Side-chain swaps in a nanobody against a Clostridium SIS domain-containing protein

Target, a SIS domain-containing protein from Clostridium (possibly one domain of it): MEIMKERDFYDVFELVEKADKNYVYGSGAVQKNAAKDLKRSMIFGNKLIYVIEGREETNIILDALSSKDIFFLLSLSGNNLFMNEFAQKLKEKDVKIISITQVGNNELASISDISLQFYTHPISVGENKTKLYSTTQFFLINQILLLKYLEYR

Starting binder, a 122-residue nanobody: QVQLAESGGGLVQAGGSLRLSCAASGRTSSIYSMGWFRQAPGKERDFVAGIEWDGGSTYYADSVKGRFTITRDNYKNTLYLQMDSLKPEDTAVYYCKGDFEFPGRNLHLEVWGQGTLVTVSS

In silico complex, binder last:
């Protein structure tokens, strides 16, 4: 988190301010909670972000999206198949993508216009058959984004 | 704790069929997604098929589309892979992977099974 606290987010906020509409979608249950948290945080900064909850909503919204819109995409691994399929469709429409993933080379980060990454060290248990990841960092990044946005505007 | 156990591998002739099973045990109420991966000798572990647990949406690698079918039994917490029209290039150790999320605790678990060998002879 120290690296994210020192990051200059001007690139993110320039996209957010230029956009007609800002959207957010999370790939799993934790990422969906973090997407709702981002919306709630940014309302405090007088910035509306539309949460897309379900897959069927992503298909519906694609018809209304244009290059004037941006999408925050939240995925721990950055390798979720549905998320990355959706991200490719966003790229085809020139929608700007801001992704939030764990640190590493992942497909979502590679196709995003801006890739925000946090470190989460997996703990291995059960003869290395199970890896446990903390996902609290999504909520910490949301808070950093809010505080930096308040400084930006 | 969560554990995954694969079964159903074996030797089959080209053109034949096999059905793999992966039983999840332990704290299974938090299954987010499950999938199958395979690893041929000397190769990296490759994605085969995946399913999201709550929506039932399925995904397939191009090499298996139309031949393999992934399904689930939510009551038994068991993932299946029906493998039809098998080819020698399908020979691999097949691994079950489960992703489990605990949103109230901000935790994500990645769990792998031990693997089951599938051999397809010509």
């Amino acid at each position: 988190m120290e690296i994210m606290k020192e990051r200059d987010f001007y690139d993110v906020f320039e996209l957010v301010e230029k956009a007609d509409k800002n959207y957010v979608y999370g790939s799993g249950a934790v990422q969906k909670n973090a997407a709702k948290d981002l919306k709630r945080s940014m309302i405090f900064g007088n910035k509306l972000i539309y949460v897309i909850e379900g897959r069927e909503e992503t298909n519906i919204i694609l018809d209304a999206l244009s290059s004037k819109d941006i999408f925050f995409l939240l995925s721990l691994s950055g390798n979720n198949l549905f998320m990355n399929e959706f991200a490719q469709k966003l790229k085809e429409k020139d929608v700007k993508i801001i992704s939030i993933t764990q640190v590493g080379n992942n497909e979502l980060a590679s196709i995003s216009d801006i890739s925000l990454q946090f470190y989460t060290h997996p703990i291995s248990v059960g003869e290395n058959k199970t890896k446990l990841y903390s996902t609290t960092q999504f909520f910490l990044i949301n808070q950093i984004l809010l505080l930096k946005y308040l400084e930006y505007r | 704790q969560v554990q995954l156990a694969e079964s159903g591998g074996g030797l089959v002739q080209a053109g034949g069929s096999l059905r793999l099973s992966c039983a999840a045990s332990g704290r299974t109420s938090s299954i987010y997604s499950m999938g199958w991966f395979r690893q041929a000798p000397g190769k990296e572990r490759d994605f085969v098929a995946g399913i999201e647990w709550d929506g039932g949406s399925t995904y397939y690698a191009d090499s298996v589309k139309g031949r393999f079918t992934i399904t689930r039994d939510n009551y038994k917490n068991t993932l299946y892979l029906q493998m039809d029209s098998l080819k020698p290039e399908d020979t691999a150790v097949y691994y079950c992977k489960g992703d489990f999320e605990f949103p109230g605790r901000n935790l994500h678990l990645e769990v792998w099974g031990q693997g089951t060998l599938v051999t397809v002879s010509s």

Residues are numbered sequentially along each chain, not by an antibody scheme. Nothing here is measured in a laboratory: structures and outcomes alike are computed.

The binder's CDR3 runs alongside target residues K129 to T135, pairing backbone to backbone with the strand there, and reaches the helical residues A29, V30, T136 and F139. In CDR1, Y32 lies against target S27 and G28 and hydrogen-bonds to target N80. CDR2 faces target R55, L81 and F82. Each variant is built on and compared with the parent, the best design up to that point, which is initially the starting binder.

Variant 1. The complex formed with the binder bearing N106W and E110Q is likely much looser than with the parent. In CDR3 of the parent, N106 hydrogen-bonds to target T135 and T136 and rests against F139, while E110 pairs with the backbone of target K131. The variant has no reliable modelled placement. Tryptophan may be too bulky here, but the swaps cannot be separated. Neither is kept.

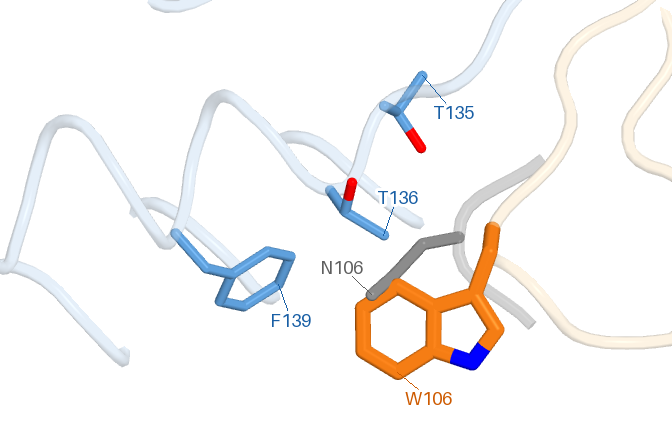
N106W beside target T135, T136 and F139, with the old side chain gray, the new one orange and target residues blue. In every panel, a dashed line is a polar contact in that particular model; only those that persist from model to model count as bonds in the text.

Variant 2. For E101F with V111A, both in CDR3, the predicted consequence is a large loss of binding. The parent's E101 hydrogen-bonds to the backbone of target A29 and V30, whereas V111 only grazes target K129 and T130. Again no dependable pose emerges. Phenylalanine cannot replace the carboxylate's hydrogen bonds, a plausible cause, though V111A may contribute. The parent stands.

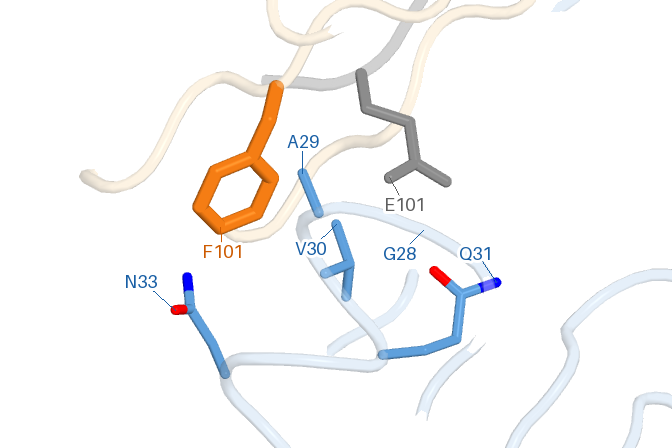
E101F near target G28, A29, V30, Q31 and N33.

Variant 3. Adding L109V and V111H to CDR3 should make binding tighter. L109 sits against target T130 and L132, and the shorter valine touches them only lightly. H111, however, rests on target T130 and hydrogen-bonds to it, which V111 does not. A polar ring suits a threonine neighbour and may explain the gain, although neither swap is tested alone. Both enter the parent.

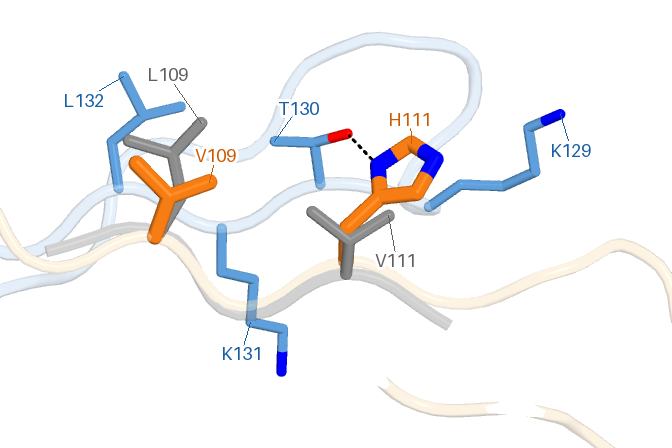
L109V and V111H along target K129, T130, K131 and L132.

Variant 4. With S57Y and L107I, the complex is likely about as tight as with the parent. In CDR2, Y57 trades the serine's hydrogen bond to target R55 for packing against that residue. In CDR3, I107 touches target L132 as the leucine does, but lacks its backbone hydrogen bond to target T135. These exchanges may be minor or may cancel. Neither swap is retained.

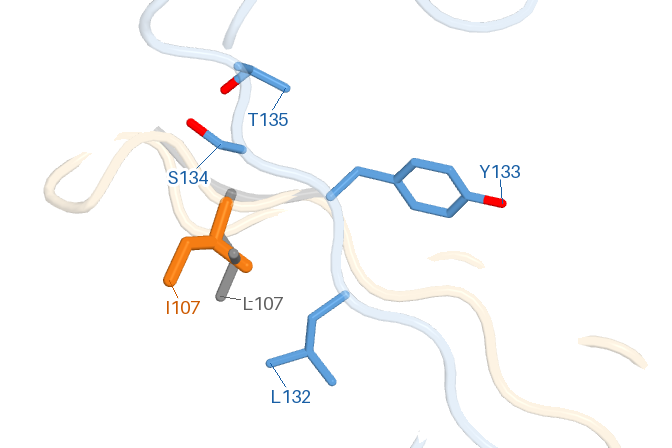
L107I next to target L132, Y133, S134 and T135.

Variant 5. D54E with E101D brings a predicted gain in binding. In CDR2, D54 just brushes target R55, and E54 has no stable contact in this model. In CDR3, the shorter D101 still hydrogen-bonds to the backbone of target A29 and touches V30, but gives up the bond to V30 and the packing on G28. Binder E52 also loses a hydrogen bond to target N80. The contacts do not explain the improvement. Both swaps carry forward.

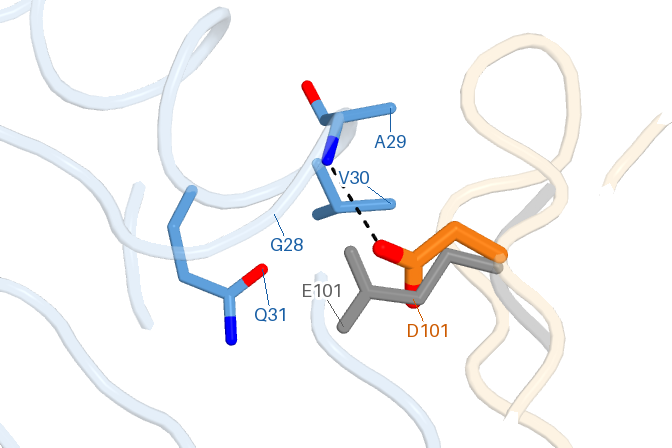
E101D beside target G28, A29, V30 and Q31.

Variant 6. Introducing Y32S and N106E should weaken binding. The small serine loses the tyrosine's packing on target S27 and G28 and its hydrogen bond to target N80. E106 preserves the backbone bonds to target T135 and the packing on T136 and F139, but not the hydrogen bond to T136. Binder E110 gains contact with target Y133. Removing the ring is a plausible cause, though not an isolated one. The parent is unchanged.

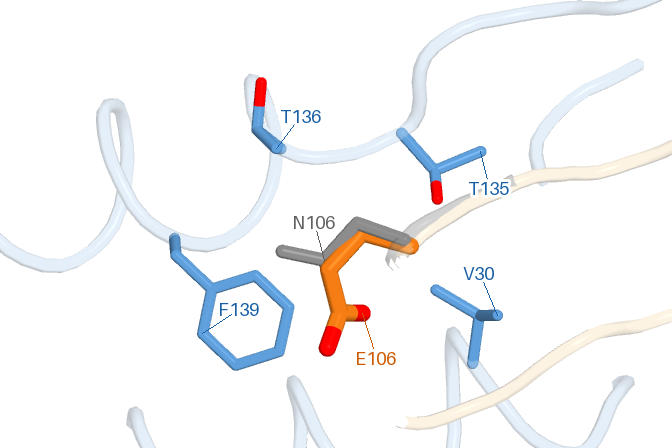
N106E among target V30, T135, T136 and F139.

Variant 7. The binder bearing S57T alone likely forms a tighter complex than the parent does. In this parent, S57 makes only glancing contact with target R55. T57 hydrogen-bonds to R55 and lies against target L81. Threonine keeps the hydroxyl and adds a methyl group, which probably suits a spot between a charged side chain and a hydrophobic one. The swap joins the parent.

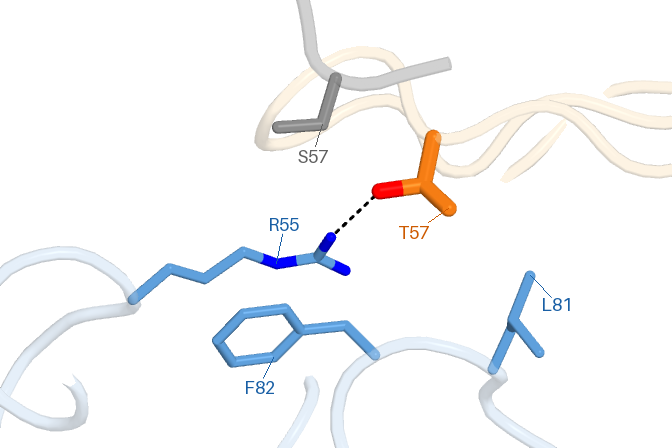
S57T near target R55, L81 and F82.

Variant 8. The expected consequence of S30G in CDR1 is a large loss of binding. S30 scarcely reaches target A29, and glycine has no lasting contact. Elsewhere, binder Y32 shifts its hydrogen bond to the backbone of target S27, and both Y32 and E52 stop packing against target N80, while CDR2 gains contact with target R55 and F82. The serine's own contact cannot account for the loss, so glycine may loosen the loop that positions Y32. S30 stays.

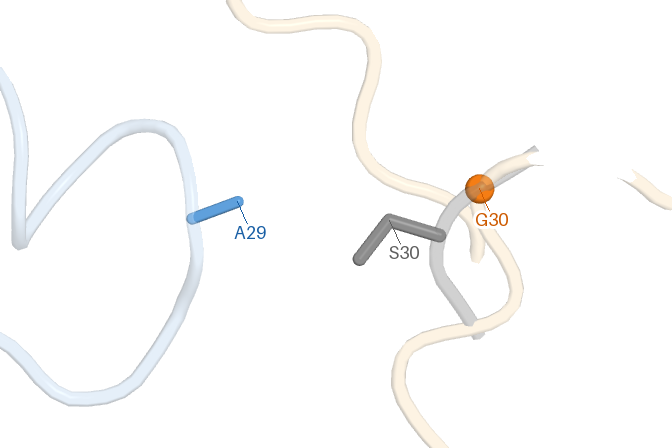
S30G beside target A29.

Variant 9. Adding P103E to CDR3 should leave binding about the same. Glutamate lies against target A29 and V30 just as proline does. Its methylene groups may supply similar nonpolar contact, with no partner evident for the charge, so the proline ring appears dispensable. The parent keeps P103.

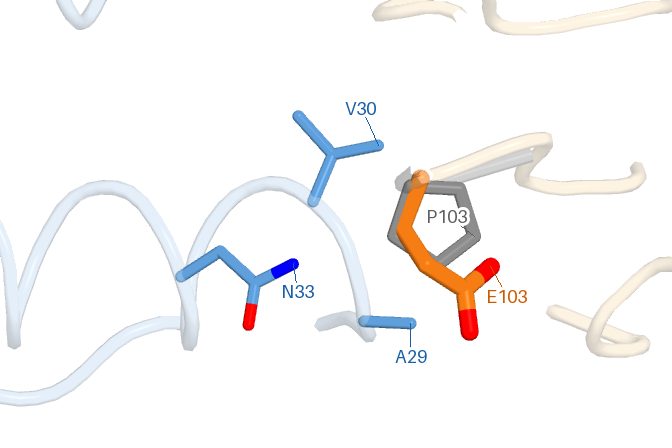
P103E near target A29, V30 and N33.

Variant 10. With E52G and L107N, the complex is likely far looser than with the parent. In CDR2, E52 forms a salt bridge with target R55, contacts N80 and L81, and hydrogen-bonds to the backbone of L81 and F82. L107 bonds to target T135 through its backbone. The variant cannot be placed with confidence. Glycine removes the side chain behind the E52 network, the likelier cause, but L107N is not excluded. Both are dropped.

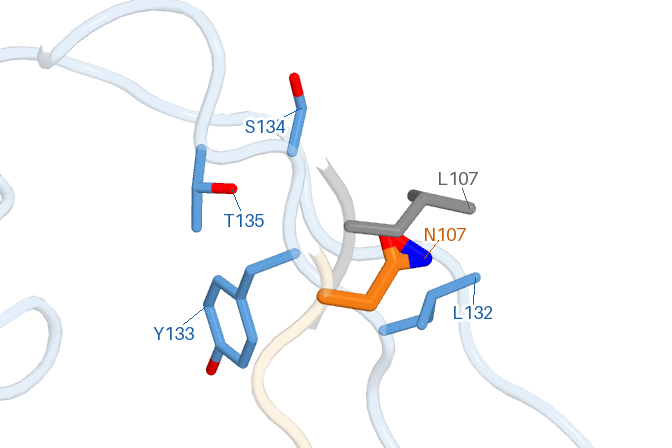
L107N alongside target L132, Y133, S134 and T135.

Variant 11. For S30G with P103L, the prediction is a large loss of binding. G30 again lacks the serine's faint contact with target A29, while L103 covers target A29 and V30 as proline does. Binder E52 stops packing against target N80, and framework Q114 now touches target K129. S30G alone gives a large loss in variant 8, so it could suffice here, and the effect of leucine remains unknown. Neither is adopted.

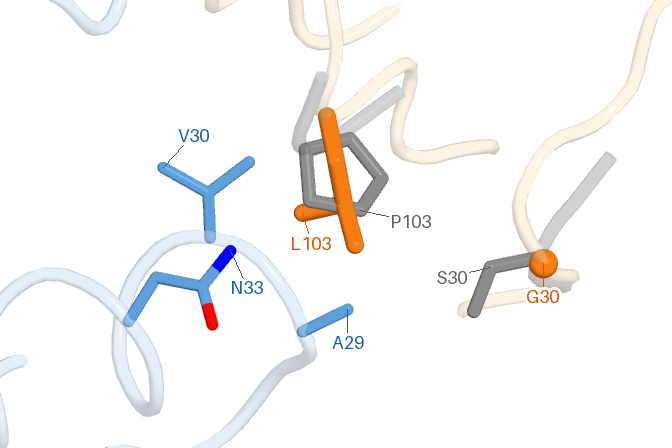
P103L and S30G with target A29, V30 and N33.

Variant 12. Adding Y32F and L107I should make binding weaker. F32 still lies on target S27 and G28, but loses the tyrosine's hydrogen bonds to S27 and N80. Binder E52 also loses contacts with target N80 and L81. I107 touches target L132 and lacks the backbone bond to T135, while binder N106 regains its bond to target T136. Because L107I is part of a neutral pair in variant 4, the missing hydroxyl is the stronger suspect. The parent is retained.

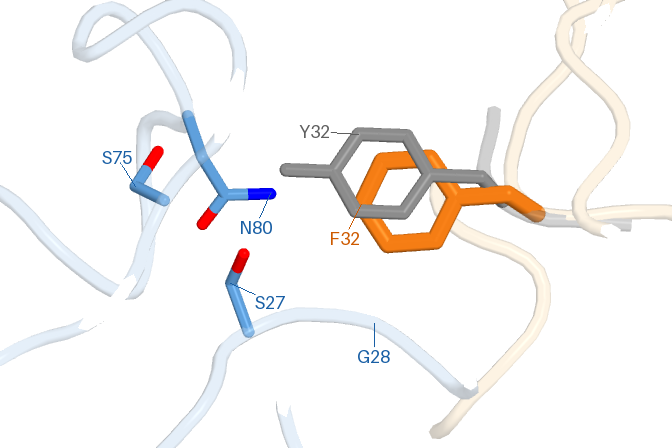
Y32F among target S27, G28, S75 and N80.

Variant 13. The complex with the binder bearing V109T and E110Q is likely much looser than with the parent. V109 now rests on target L132, and E110 both lies against target K131 and pairs with its backbone. No trustworthy pose results. Threonine brings a hydroxyl to a hydrophobic contact, and glutamine removes a negative charge beside a lysine. E110Q also appears in variant 1, which casts suspicion on it without isolating it. Both swaps are discarded.

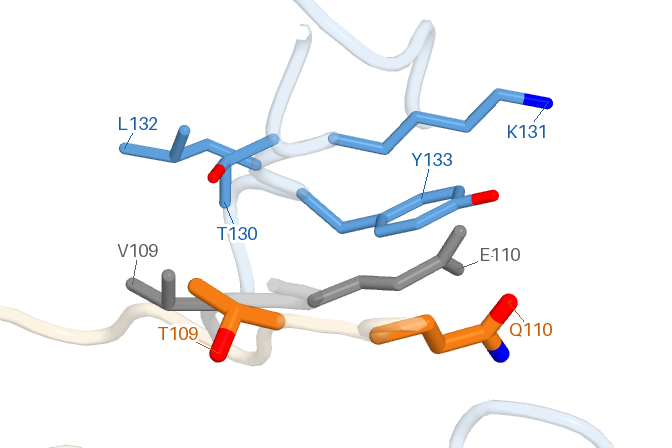
E110Q and V109T along target T130, K131, L132 and Y133.

Variant 14. H108Y with E110Y, both in CDR3, has a large loss as its predicted effect on binding. Y108 retains the histidine's contacts with target L76 and Y133. Y110 retains those with target K131 and also touches Y133. Farther away, binder Y32 and E52 stop packing against target N80, and N106 bonds to target T136. The local contacts do not explain the loss, although removing the acid beside K131 may matter. The parent stands.

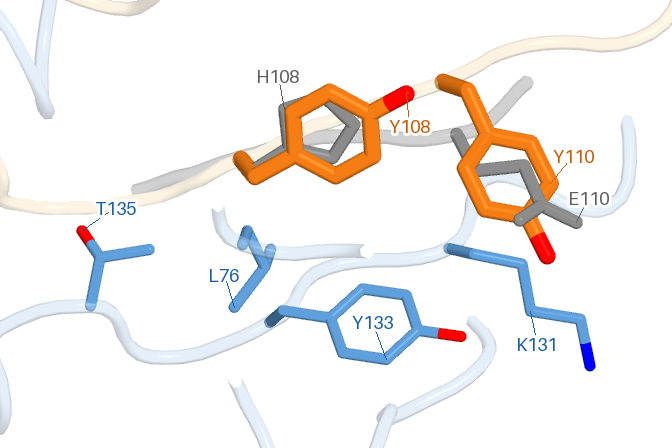
H108Y and E110Y near target L76, K131, Y133 and T135.

Variant 15. Introducing Y32F and G55R should make binding much weaker. As in variant 12, F32 keeps the ring contacts without the hydrogen bonds, and binder E52 loses contacts with target N80 and L81. In CDR2, binder G55 skims target R55, and the arginine replacing it finds no stable partner. Like charges may repel, or the loop may need glycine's flexibility, but neither swap's share is established. Neither is kept.

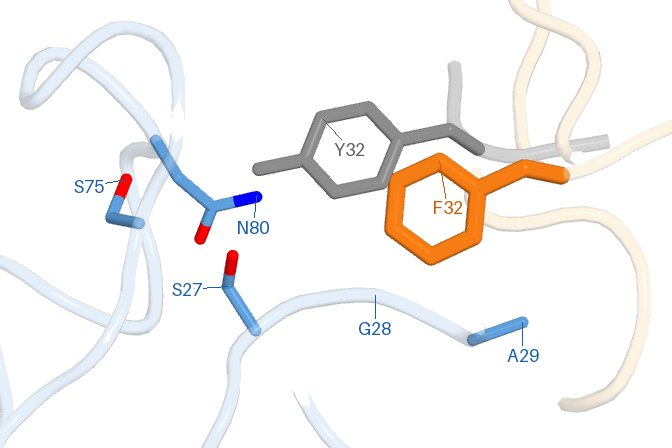
Y32F with target S27, G28, A29, S75 and N80.

Variant 16. With Y32D and T57S, the complex is likely looser than with the parent. D32 leaves target S27, G28 and N80 and forms a salt bridge with target R55. S57 gives up the threonine's contacts with target R55 and L81 and only grazes F82. Binder E54 loses the salt bridge it makes with target K32 in this parent. The new ion pair and scattered gains elsewhere apparently do not compensate, and undoing S57T could itself explain the loss. The parent is unchanged.

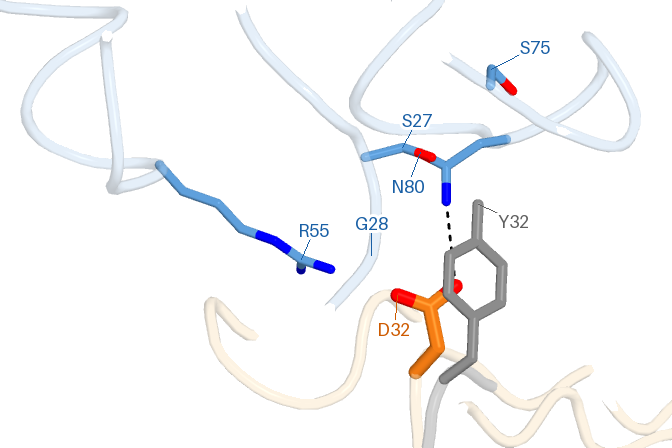
Y32D near target S27, G28, R55, S75 and N80.

Variant 17. The predicted consequence of Y32M with E52Y is a large loss of binding. M32 retains only slight contact with target G28. Y52 still touches target N80 and L81 and bonds to the L81 backbone, but loses the salt bridge to R55 and the bond to F82. Binder E54 also loses its salt bridge to target R55. Both swaps disturb polar contacts in the same region, and either could be responsible. Both are dropped.

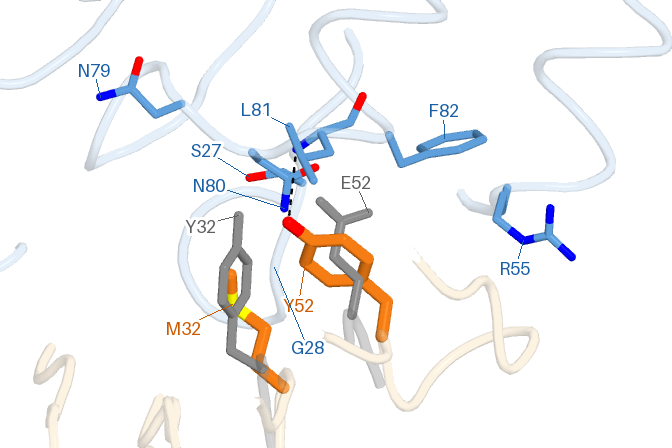
E52Y and Y32M among target S27, G28, R55, N79, N80, L81 and F82.

The best design overall is variant 7, carrying D54E, S57T, E101D, L109V and V111H. Its modelled interface is confident, and it is predicted to bind far better than the starting binder.

Final binder: QVQLAESGGGLVQAGGSLRLSCAASGRTSSIYSMGWFRQAPGKERDFVAGIEWEGGTTYYADSVKGRFTITRDNYKNTLYLQMDSLKPEDTAVYYCKGDFDFPGRNLHVEHWGQGTLVTVSS

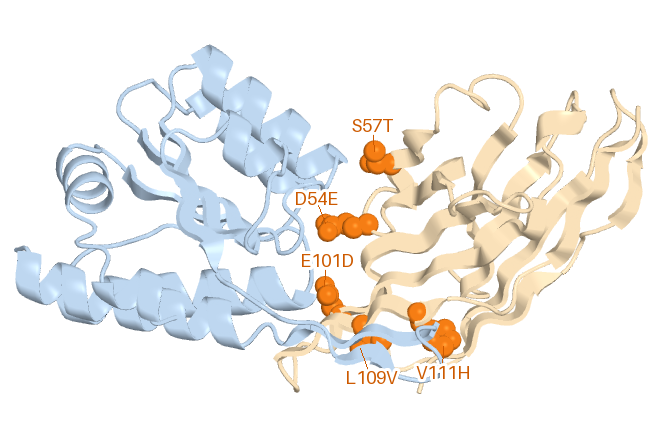
The whole final complex, with the target pale blue, the binder pale orange and side chains that differ from the start as orange spheres.

For this target, the predictions favor a CDR3 that pairs its backbone with target K129, K131, Y133 and T135, through binder W112, E110, H108 and N106. Along that stretch, the favored design has a small hydrophobic residue at 109 against target L132, an acid at 110 beside target K131, and histidine at 111 bonding to target T130. A short acid at binder 101 meets the backbone of target A29, while position 103 accepts glutamate as well as proline.

In CDR1 and CDR2, the predictions favor tyrosine at 32, with its ring on target S27 and G28 and its hydroxyl available to S27 and N80. They also favor glutamates at 52 and 54, facing target R55 and, for E54, target K32, and threonine at 57 between target R55 and L81.

The clearest swap to avoid is S30G. Every variant that replaces binder Y32, E52, N106 or E110 is also predicted to bind less well, as are those with phenylalanine at 101 or arginine at 55. Those results all come from paired swaps, so they are cautions rather than established effects of single residues.